Reshaping a nanobody against ribosomal protein L31e

A protein surface that mixes positive charges with aromatic rings sets a binder two tasks: to cover the nonpolar patches, and to offer polar partners to any charges it screens from water. The site here was such a surface, a largely helical face of the 50S ribosomal protein L31e from Thermoprotei. Every structure and every effect on binding described below came from computation, and none from experiment.

Target sequence: MSGEIKVWRSKIAPTTRGAIFRAKRWFYATFFSKAPEDKREASKRNWTQLARKLVEETNKEGVSDKGGRVIIYYKDEDGVFTPIRAEVEVYVLEPIKTITVPFTEGSETSENISEVEAEIEEE

Starting nanobody: QVQLQESGGGLVQPGGSLRLSCAASGDVFTIDDVGWYRQSPGKQRELVATILGDGETKHVYSVKGRFTISRENAKNAWYLQMNSLKPEDTGVYYCHAEDVFFRESWGQGTQVTVSS

The predicted pose of the binder on its target:
């Protein structure tokens, strides 16, 4: 008969686009990487349809670069990913403050740590 | 579907640096993973570095500490900063993208030659 409805939720990601990519990685690991070929292809077809809708709807709403969480309601039908629906929670993420936690008591700030020694990756 | 265009290759002396660029056009919002591959004469194409859609980077072996992959979202561009170049780094460097649908795209390649 029909299987139990399952839910997968991402953590809140800095961007909704990033949350969709996290869902892609979960799908791959859960339904694709170790599945028999026929189940793998059926699952990929279903994933492709869901992913297209997610990308199109979040772009249409103008929220792809806003913080977000993806929630996927699905069934595991004998190893085949069978989505029912997805929800996208959208957030405005704002920094509040930076808290400095010294490891060494007392003169921690006397360390000669320059910003040029920090490796900073540009987004 | 996306199109990728590499640039920034050339001749450089050992110990020198180059910055490769990969610009994407088309349906760029679907791009998830971007990687740089290289192909030396007579060898198979091999992965050099990758950056995931959420910003995580991985450097897969002998270039760790010398090469850095990065992206610039405003320009839909990815970069490979190559420092401390060695003759063994000579080859054609390709930009590769995988989209959210698991479709792959490749650039045409850019030649890097490290020689006296």
């Amino acid at each position: 008969m029909s299987g139990e409805i399952k839910v997968w939720r991402s953590k809140i990601a800095p961007t909704t686009r990033g949350a969709i990519f996290r869902a892609k990685r979960w799908f791959y690991a859960t339904f694709f990487s170790k599945a028999p070929e026929d189940k793998r292809e059926a699952s990929k077809r279903n994933w492709t349809q869901l992913a297209r809708k997610l990308v199109e709807e979040t772009n249409k709403e103008g929220v792809s670069d806003k913080g977000g969480r993806v929630i996927i309601y699905y069934k595991d039908e004998d190893g085949v990913f069978t989505p029912i629906r997805a929800e996208v929670e959208v957030y405005v993420l704002e920094p509040i403050k930076t808290i400095t936690v010294p490891f060494t008591e007392g003169s921690e700030t006397s360390e000669n740590i320059s910003e040029v020694e920090a490796e900073i990756e540009e987004e | 579907q996306v199109q990728l265009q590499e640039s920034g290759g050339g001749l450089v002396q050992p110990g020198g640096s180059l910055r490769l660029s990969c610009a994407a056009s088309g349906d760029v919002f679907t791009i998830d993973d971007v990687g740089w591959y290289r192909q030396s004469p007579g060898k198979q194409r091999e992965l050099v570095a990758t950056i995931l859609g959420d910003g995580e980077t991985k450097h897969v072996y002998s270039v760790k500490g010398r090469f850095t992959i990065s992206r610039e979202n405003a320009k839909n561009a990815w970069y490979l900063q190559m420092n401390s170049l060695k003759p063994e780094d000579t080859g054609v460097y390709y930009c590769h993208a995988e989209d959210v649908f698991f479709r792959e795209s490749w650039g045409q390649g850019t030649q890097v030659t490290v020689s006296s």

Residues are numbered sequentially along each chain, without an antibody numbering scheme. In the starting model, the nanobody's CDR3 loop laid V100, F101 and F102 against the target's helices, while its D32 and E98 formed salt bridges with target K24. Each step made substitutions in the parent sequence, meaning the best nanobody so far, and was judged against it.

Step 1. T30G, in CDR1, left the modelled interface about as good as before. The threonine had only grazed target F21 and V55, and glycine kept a faint contact with V55. That side chain apparently contributed little, and the parent sequence was retained.

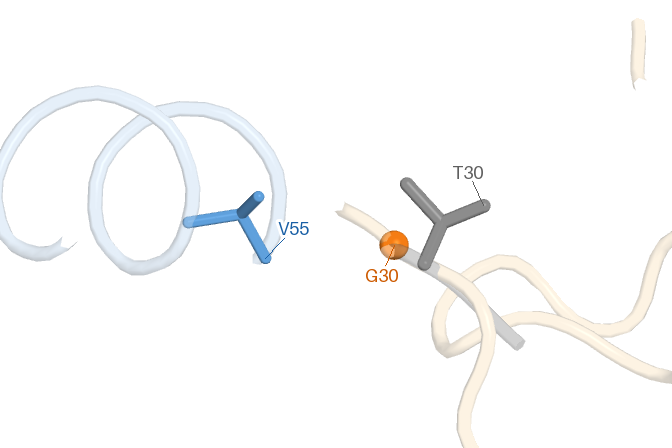
T30G is shown near target V55, with the old side chain in gray, the new one in orange and target residues in blue. In every panel, a dashed line is a polar contact in that particular model; the discussion ignores those that don't recur across predictions.

Step 2. F102Y, in CDR3, was predicted to destabilize the complex severely. The phenylalanine had nestled among target K24, F27, Y28 and W47, whereas the tyrosine variant could not be placed with confidence. Tyrosine adds only a hydroxyl, so this largely aromatic niche may have lacked the room or the hydrogen-bond partner for one. F102 stayed.

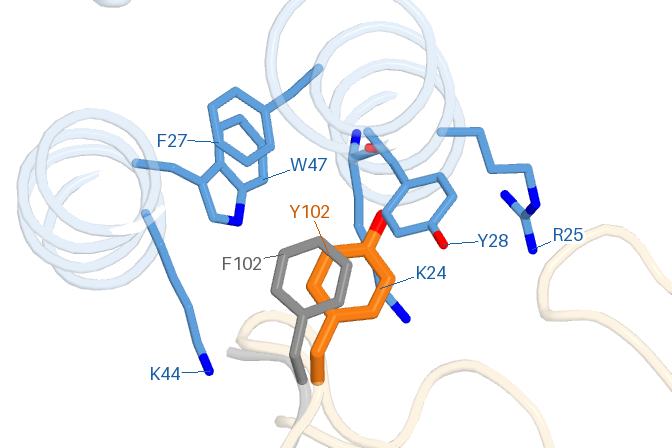
F102Y is laid onto the parent's pose beside target K24, F27, Y28 and W47.

Step 3. F29S in CDR1 and E98D in CDR3 were together expected to hurt binding, and were dropped. Serine kept light contacts with target R17 and F21 but lost the one with N59. Aspartate, a carbon shorter than glutamate, still paired with target K24. These small differences did not clearly explain the decline.

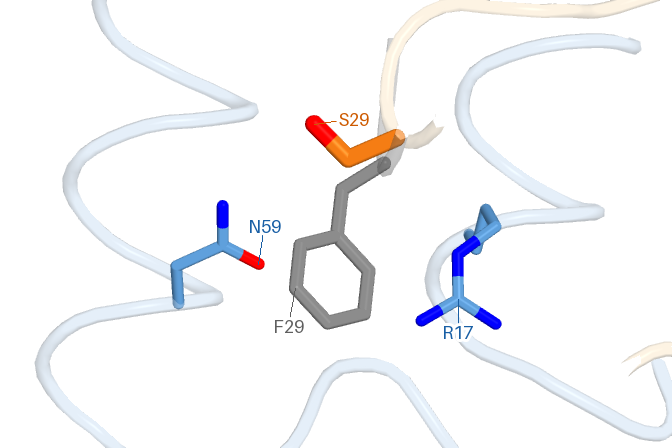
F29S is shown with target R17 and N59.

Step 4. With D32Y, in CDR1, the modelled interface deteriorated. Aspartate had rested on target F21 and formed a salt bridge with K24; tyrosine lost the bridge and only brushed F21. The nanobody's I31 gained packing against target R17 and F21, and its D33 against F21, but this apparently did not make up for the lost polar partnership. The substitution was discarded.

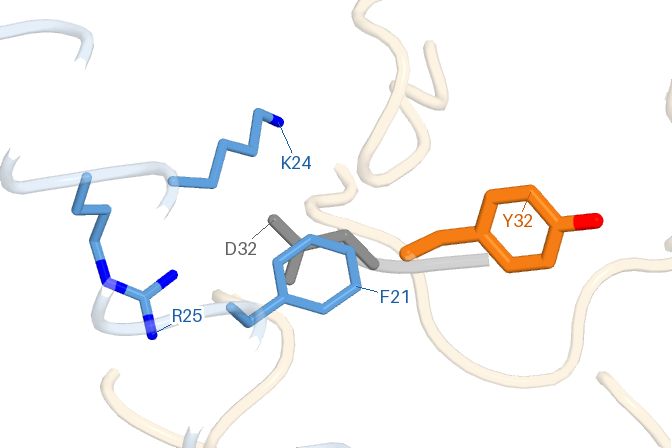
D32Y is shown with target F21, K24 and R25.

Step 5. Combining E98L and F101D in CDR3 was expected to hurt binding badly, and the pair was set aside. No reliable binding geometry emerged. Leucine could not reproduce the glutamate's salt bridge to target K24, and aspartate put a small charged group where a ring had covered target T48, A51 and R52. Either loss could have been responsible.

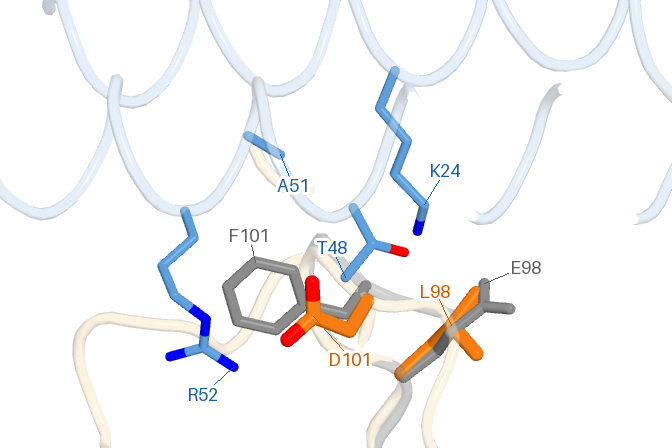
F101D and E98L are laid onto the parent's pose near target K24, T48, A51 and R52.

Step 6. F29S paired with F101Y was predicted to stabilize the complex. Serine made the same glancing contacts as phenylalanine with target R17, F21 and N59, and Y101 still lay against target T48, A51 and R52. The contacts thus revealed no clear source for the gain, although a hydroxyl was evidently tolerated on this ring. Both substitutions entered the parent sequence.

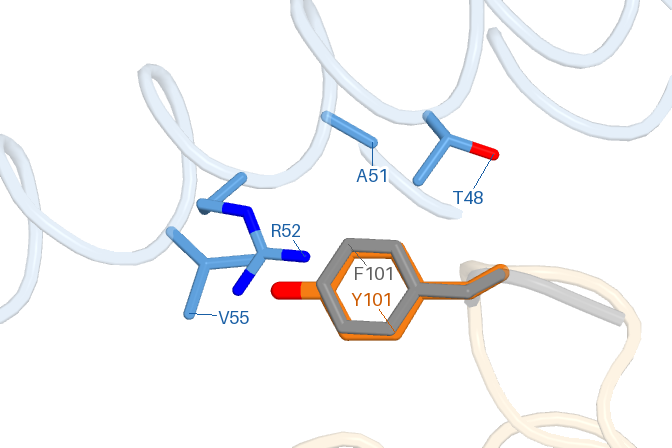
F101Y is shown with target T48, A51, R52 and V55.

Step 7. D32P with E98Q made the modelled interface deteriorate sharply, and neither was kept. In the parent sequence, D32 now formed salt bridges with target K24 and R25, and E98 with K24. The variant, whose placement was uncertain, lacked both of these carboxylates around the lysine. Proline may also have distorted CDR1 by restricting its backbone.

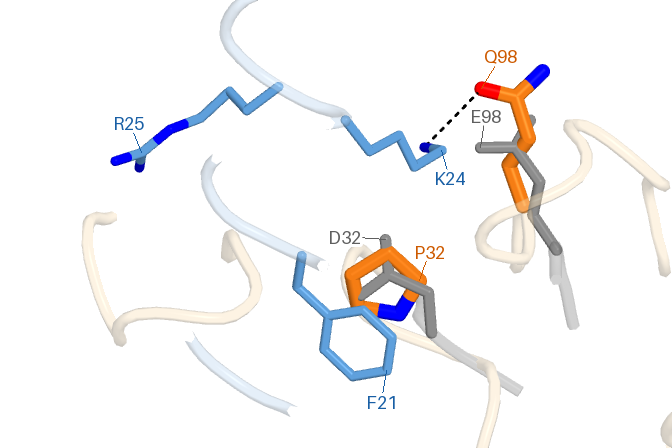
D32P and E98Q are shown with target F21, K24 and R25.

Step 8. L52I and G53R, both in CDR2, were predicted to destabilize the complex greatly and were rejected. Leucine had packed against target R25, which isoleucine scarcely reached. The new arginine lay on target F21, while nanobody S29 gained a backbone hydrogen bond to target R17 and V100 gained packing on target K24. Those gains may have been outweighed by poorer coverage of R25, or by adding positive charge to an already positive neighborhood.

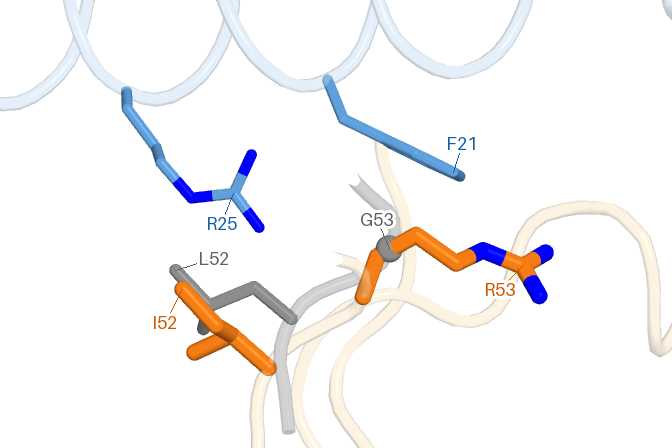
G53R and L52I are shown with target F21 and R25.

Step 9. G53D together with Y101P was expected to hurt binding greatly, so the parent sequence stood. Glycine had lightly touched target F21 and R25, and tyrosine had covered T48, A51 and R52; the variant had no dependable pose. Proline removed a broad ring and constrained the CDR3 backbone, a plausible cause, but the aspartate's effect could not be separated from it.

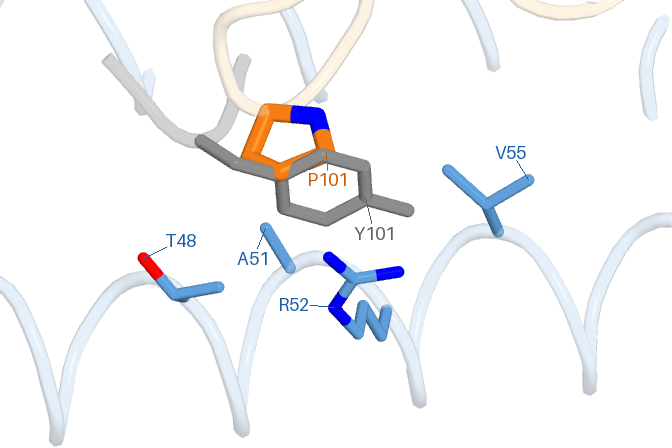
Y101P is shown with target T48, A51, R52 and V55.

Step 10. Under S29T and D32Y, the modelled interface deteriorated severely, leaving no trustworthy pose. S29 had made only peripheral contacts, whereas D32 had paired with target K24 and R25. Since D32Y alone had been unfavorable in step 4, it was the likelier cause, though threonine may have contributed. Both were discarded.

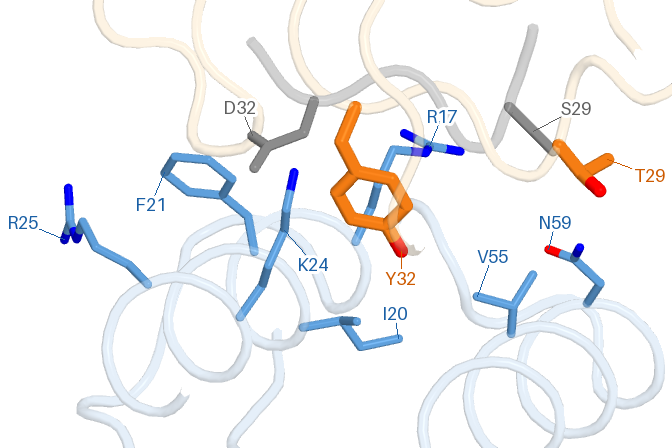
D32Y and S29T are shown with target residues including R17, F21, K24 and R25.

Step 11. L52Y was predicted to destabilize the complex, and leucine was retained. Both side chains packed against target R25, so the contacts did not account for the difference. Aromatic rings often stack well on arginine, but that general tendency brought no benefit here.

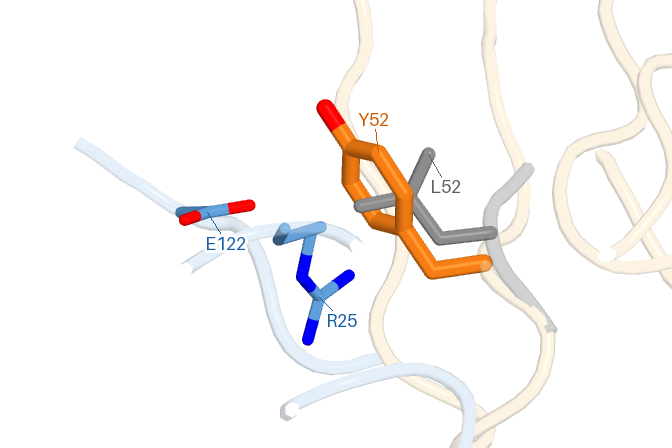
L52Y is shown with target R25 and E122.

Step 12. S29Y in CDR1 plus D54Q in CDR2 was expected to hurt binding and was not carried forward. Tyrosine gained packing against target V55. However, D54 had formed salt bridges with target R22 and R25, while neutral glutamine merely skimmed T15, R17, G18 and F21. The lost charge pairs may have been worth more than the new nonpolar contact.

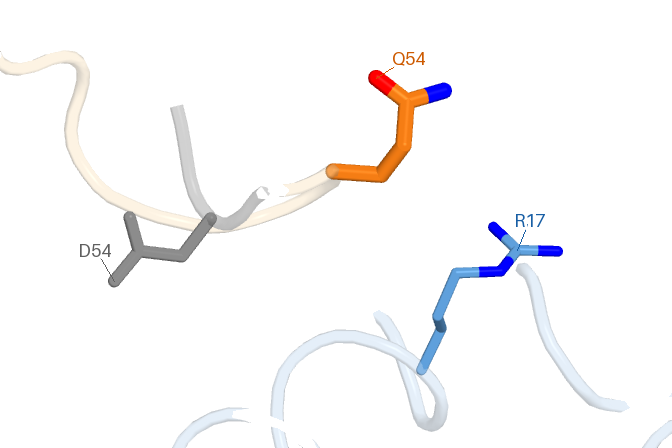
D54Q is shown near target R17, with the old binder laid onto the new pose.

Step 13. D32W was predicted to destabilize the complex severely, with no confidently modelled arrangement. Tryptophan replaced a compact partner for target K24 and R25 with the largest side chain available. Along with the tyrosine results, this suggested that bulky rings fitted poorly beside target F21 and the two basic residues. D32 remained.

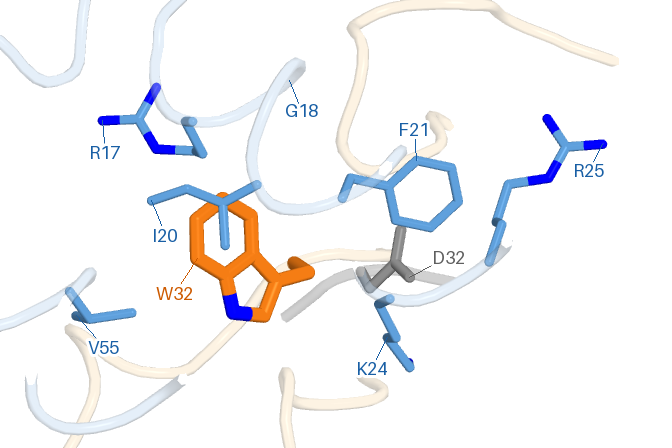
D32W is shown with target residues including F21, K24 and R25.

Step 14. When T30S was combined with V100I in CDR3, the modelled interface deteriorated. Serine lost a faint contact with target V55. Isoleucine preserved the backbone hydrogen bond to target W47 and extended its packing from F21 to I20 and K24. Wider contact did not bring a better result, perhaps because of crowding, and the pair was dropped.

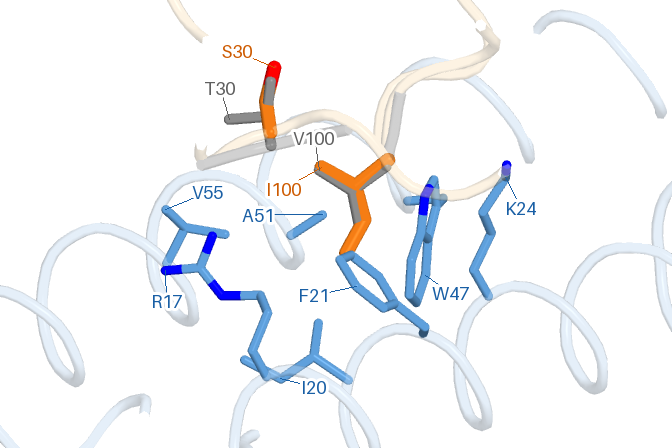
V100I and T30S are shown with target residues including I20, F21, K24, W47 and V55.

Step 15. L52V with Y101P was expected to hurt binding badly, and the parent sequence was unchanged. The variant could not be positioned reliably. Valine shortened the side chain that had rested on target R25, and proline again removed the ring over T48, A51 and R52. Two poor outcomes cast suspicion on Y101P, although neither tested it alone.

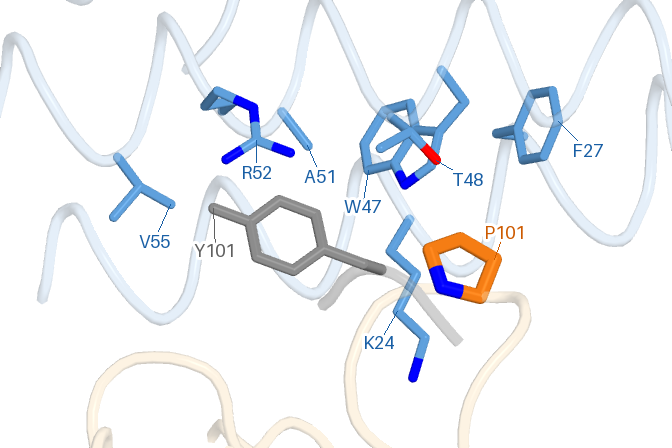
Y101P is laid onto the parent's pose near target W47, T48, A51 and R52.

Step 16. With T30I and G53D, the modelled interface improved, and the pair joined the parent sequence. Isoleucine, like threonine, only grazed target F21 and V55. Aspartate packed against F21, which glycine had hardly reached, although nanobody D33 lost a salt bridge to target R25. Fuller packing and added negative charge near a basic surface may have helped, but neither substitution could be credited alone. The result also pointed further toward proline as the problem in step 9.

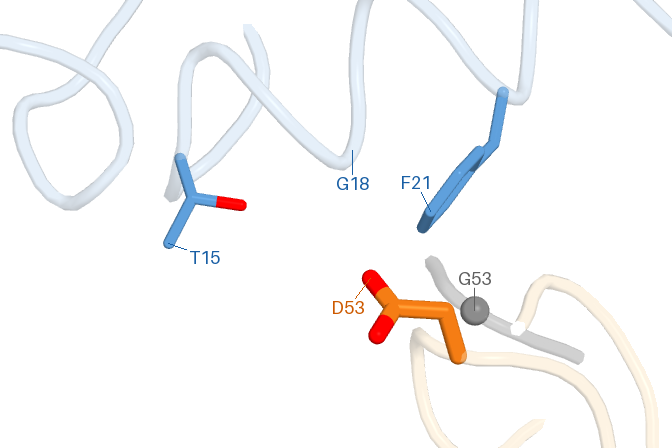
G53D is shown with target T15, G18 and F21.

Step 17. D32S was predicted to stabilize the complex and was adopted. Aspartate had formed salt bridges with target K24 and R25. Serine stayed against F21, hydrogen-bonded to K24 and made a backbone hydrogen bond with R25, while nanobody D33 and D53 each gained a salt bridge to R25. A small, neutral polar residue may have relieved crowding among the acidic groups and let its neighbors engage the arginine. Unlike the aromatic replacements, it kept a polar link to K24.

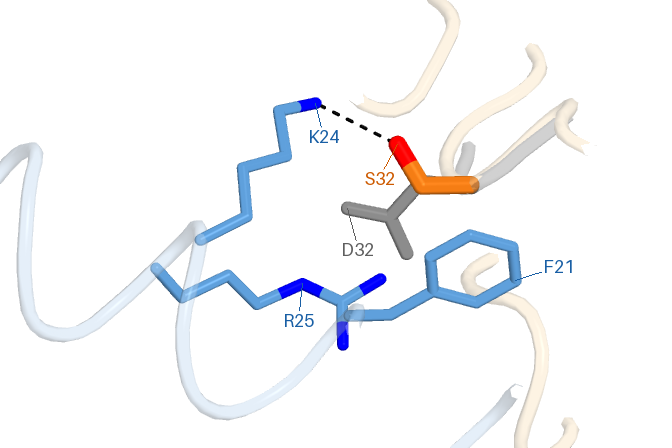
D32S is shown with target F21, K24 and R25.

Step 18. S32T combined with D53G was expected to hurt binding greatly and was rejected. The binding pose shifted. Threonine kept the hydrogen bond to target K24 and packed on F21 and K24, but lost the backbone bond to R25. Glycine gave up the salt bridge to R25 and most contact with F21. Nanobody D33 also lost its bridge to R25, while D54 gained one. Disruption around this arginine was a likely cause, though either substitution could have triggered it.

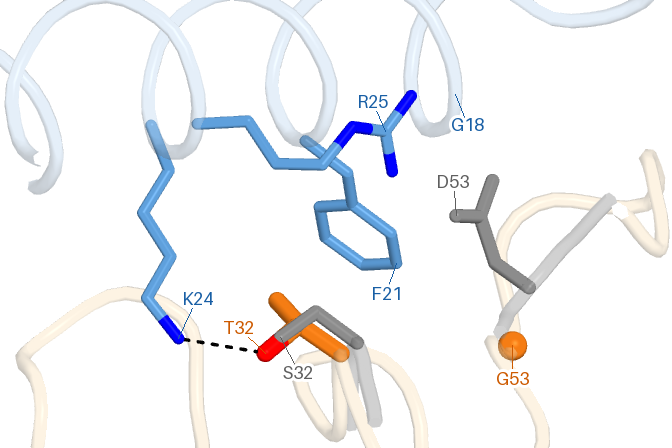
S32T and D53G are shown with target G18, F21, K24 and R25.

The best design was the one from step 17, carrying F29S, T30I, D32S, G53D and F101Y. Its interface was modelled with confidence, and it was predicted to bind far better than the starting nanobody.

Final nanobody: QVQLQESGGGLVQPGGSLRLSCAASGDVSIISDVGWYRQSPGKQRELVATILDDGETKHVYSVKGRFTISRENAKNAWYLQMNSLKPEDTGVYYCHAEDVYFRESWGQGTQVTVSS

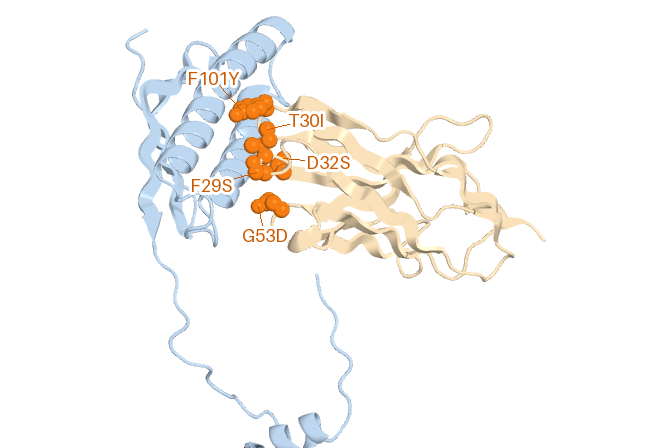
The final complex is shown with the target in pale blue, the binder in pale orange and the side chains that differ from the start as orange spheres.

Against this target, the predictions favored a nonpolar CDR3 tip. Nanobody F102 occupied the niche formed by target K24, F27, Y28 and W47, where even an added hydroxyl was costly. Position 101 suited an aromatic ring over target T48, A51 and R52. V100 rested on target F21 and made a backbone hydrogen bond with W47.

They also favored well-placed polar partners for the target's basic residues. Target K24 was met by the nanobody's acidic E98, a backbone hydrogen bond from D99 and the small, polar S32. Target R25 paired with nanobody D33 and D53 and packed against L52. At the edge, nanobody S29 hydrogen-bonded to target R17, and I30 lay against target V55.

The clearest things to avoid, according to the predictions, were bulky rings at nanobody position 32 and tyrosine at 52 or 102. Proline at 32 or 101, arginine at 53, and loss of the acid at 54 or 98 were also suspect, though tested only in combinations. Overall, the models favored keeping the aromatic contacts intact and placing small polar and acidic side chains where they could reach target K24 and R25.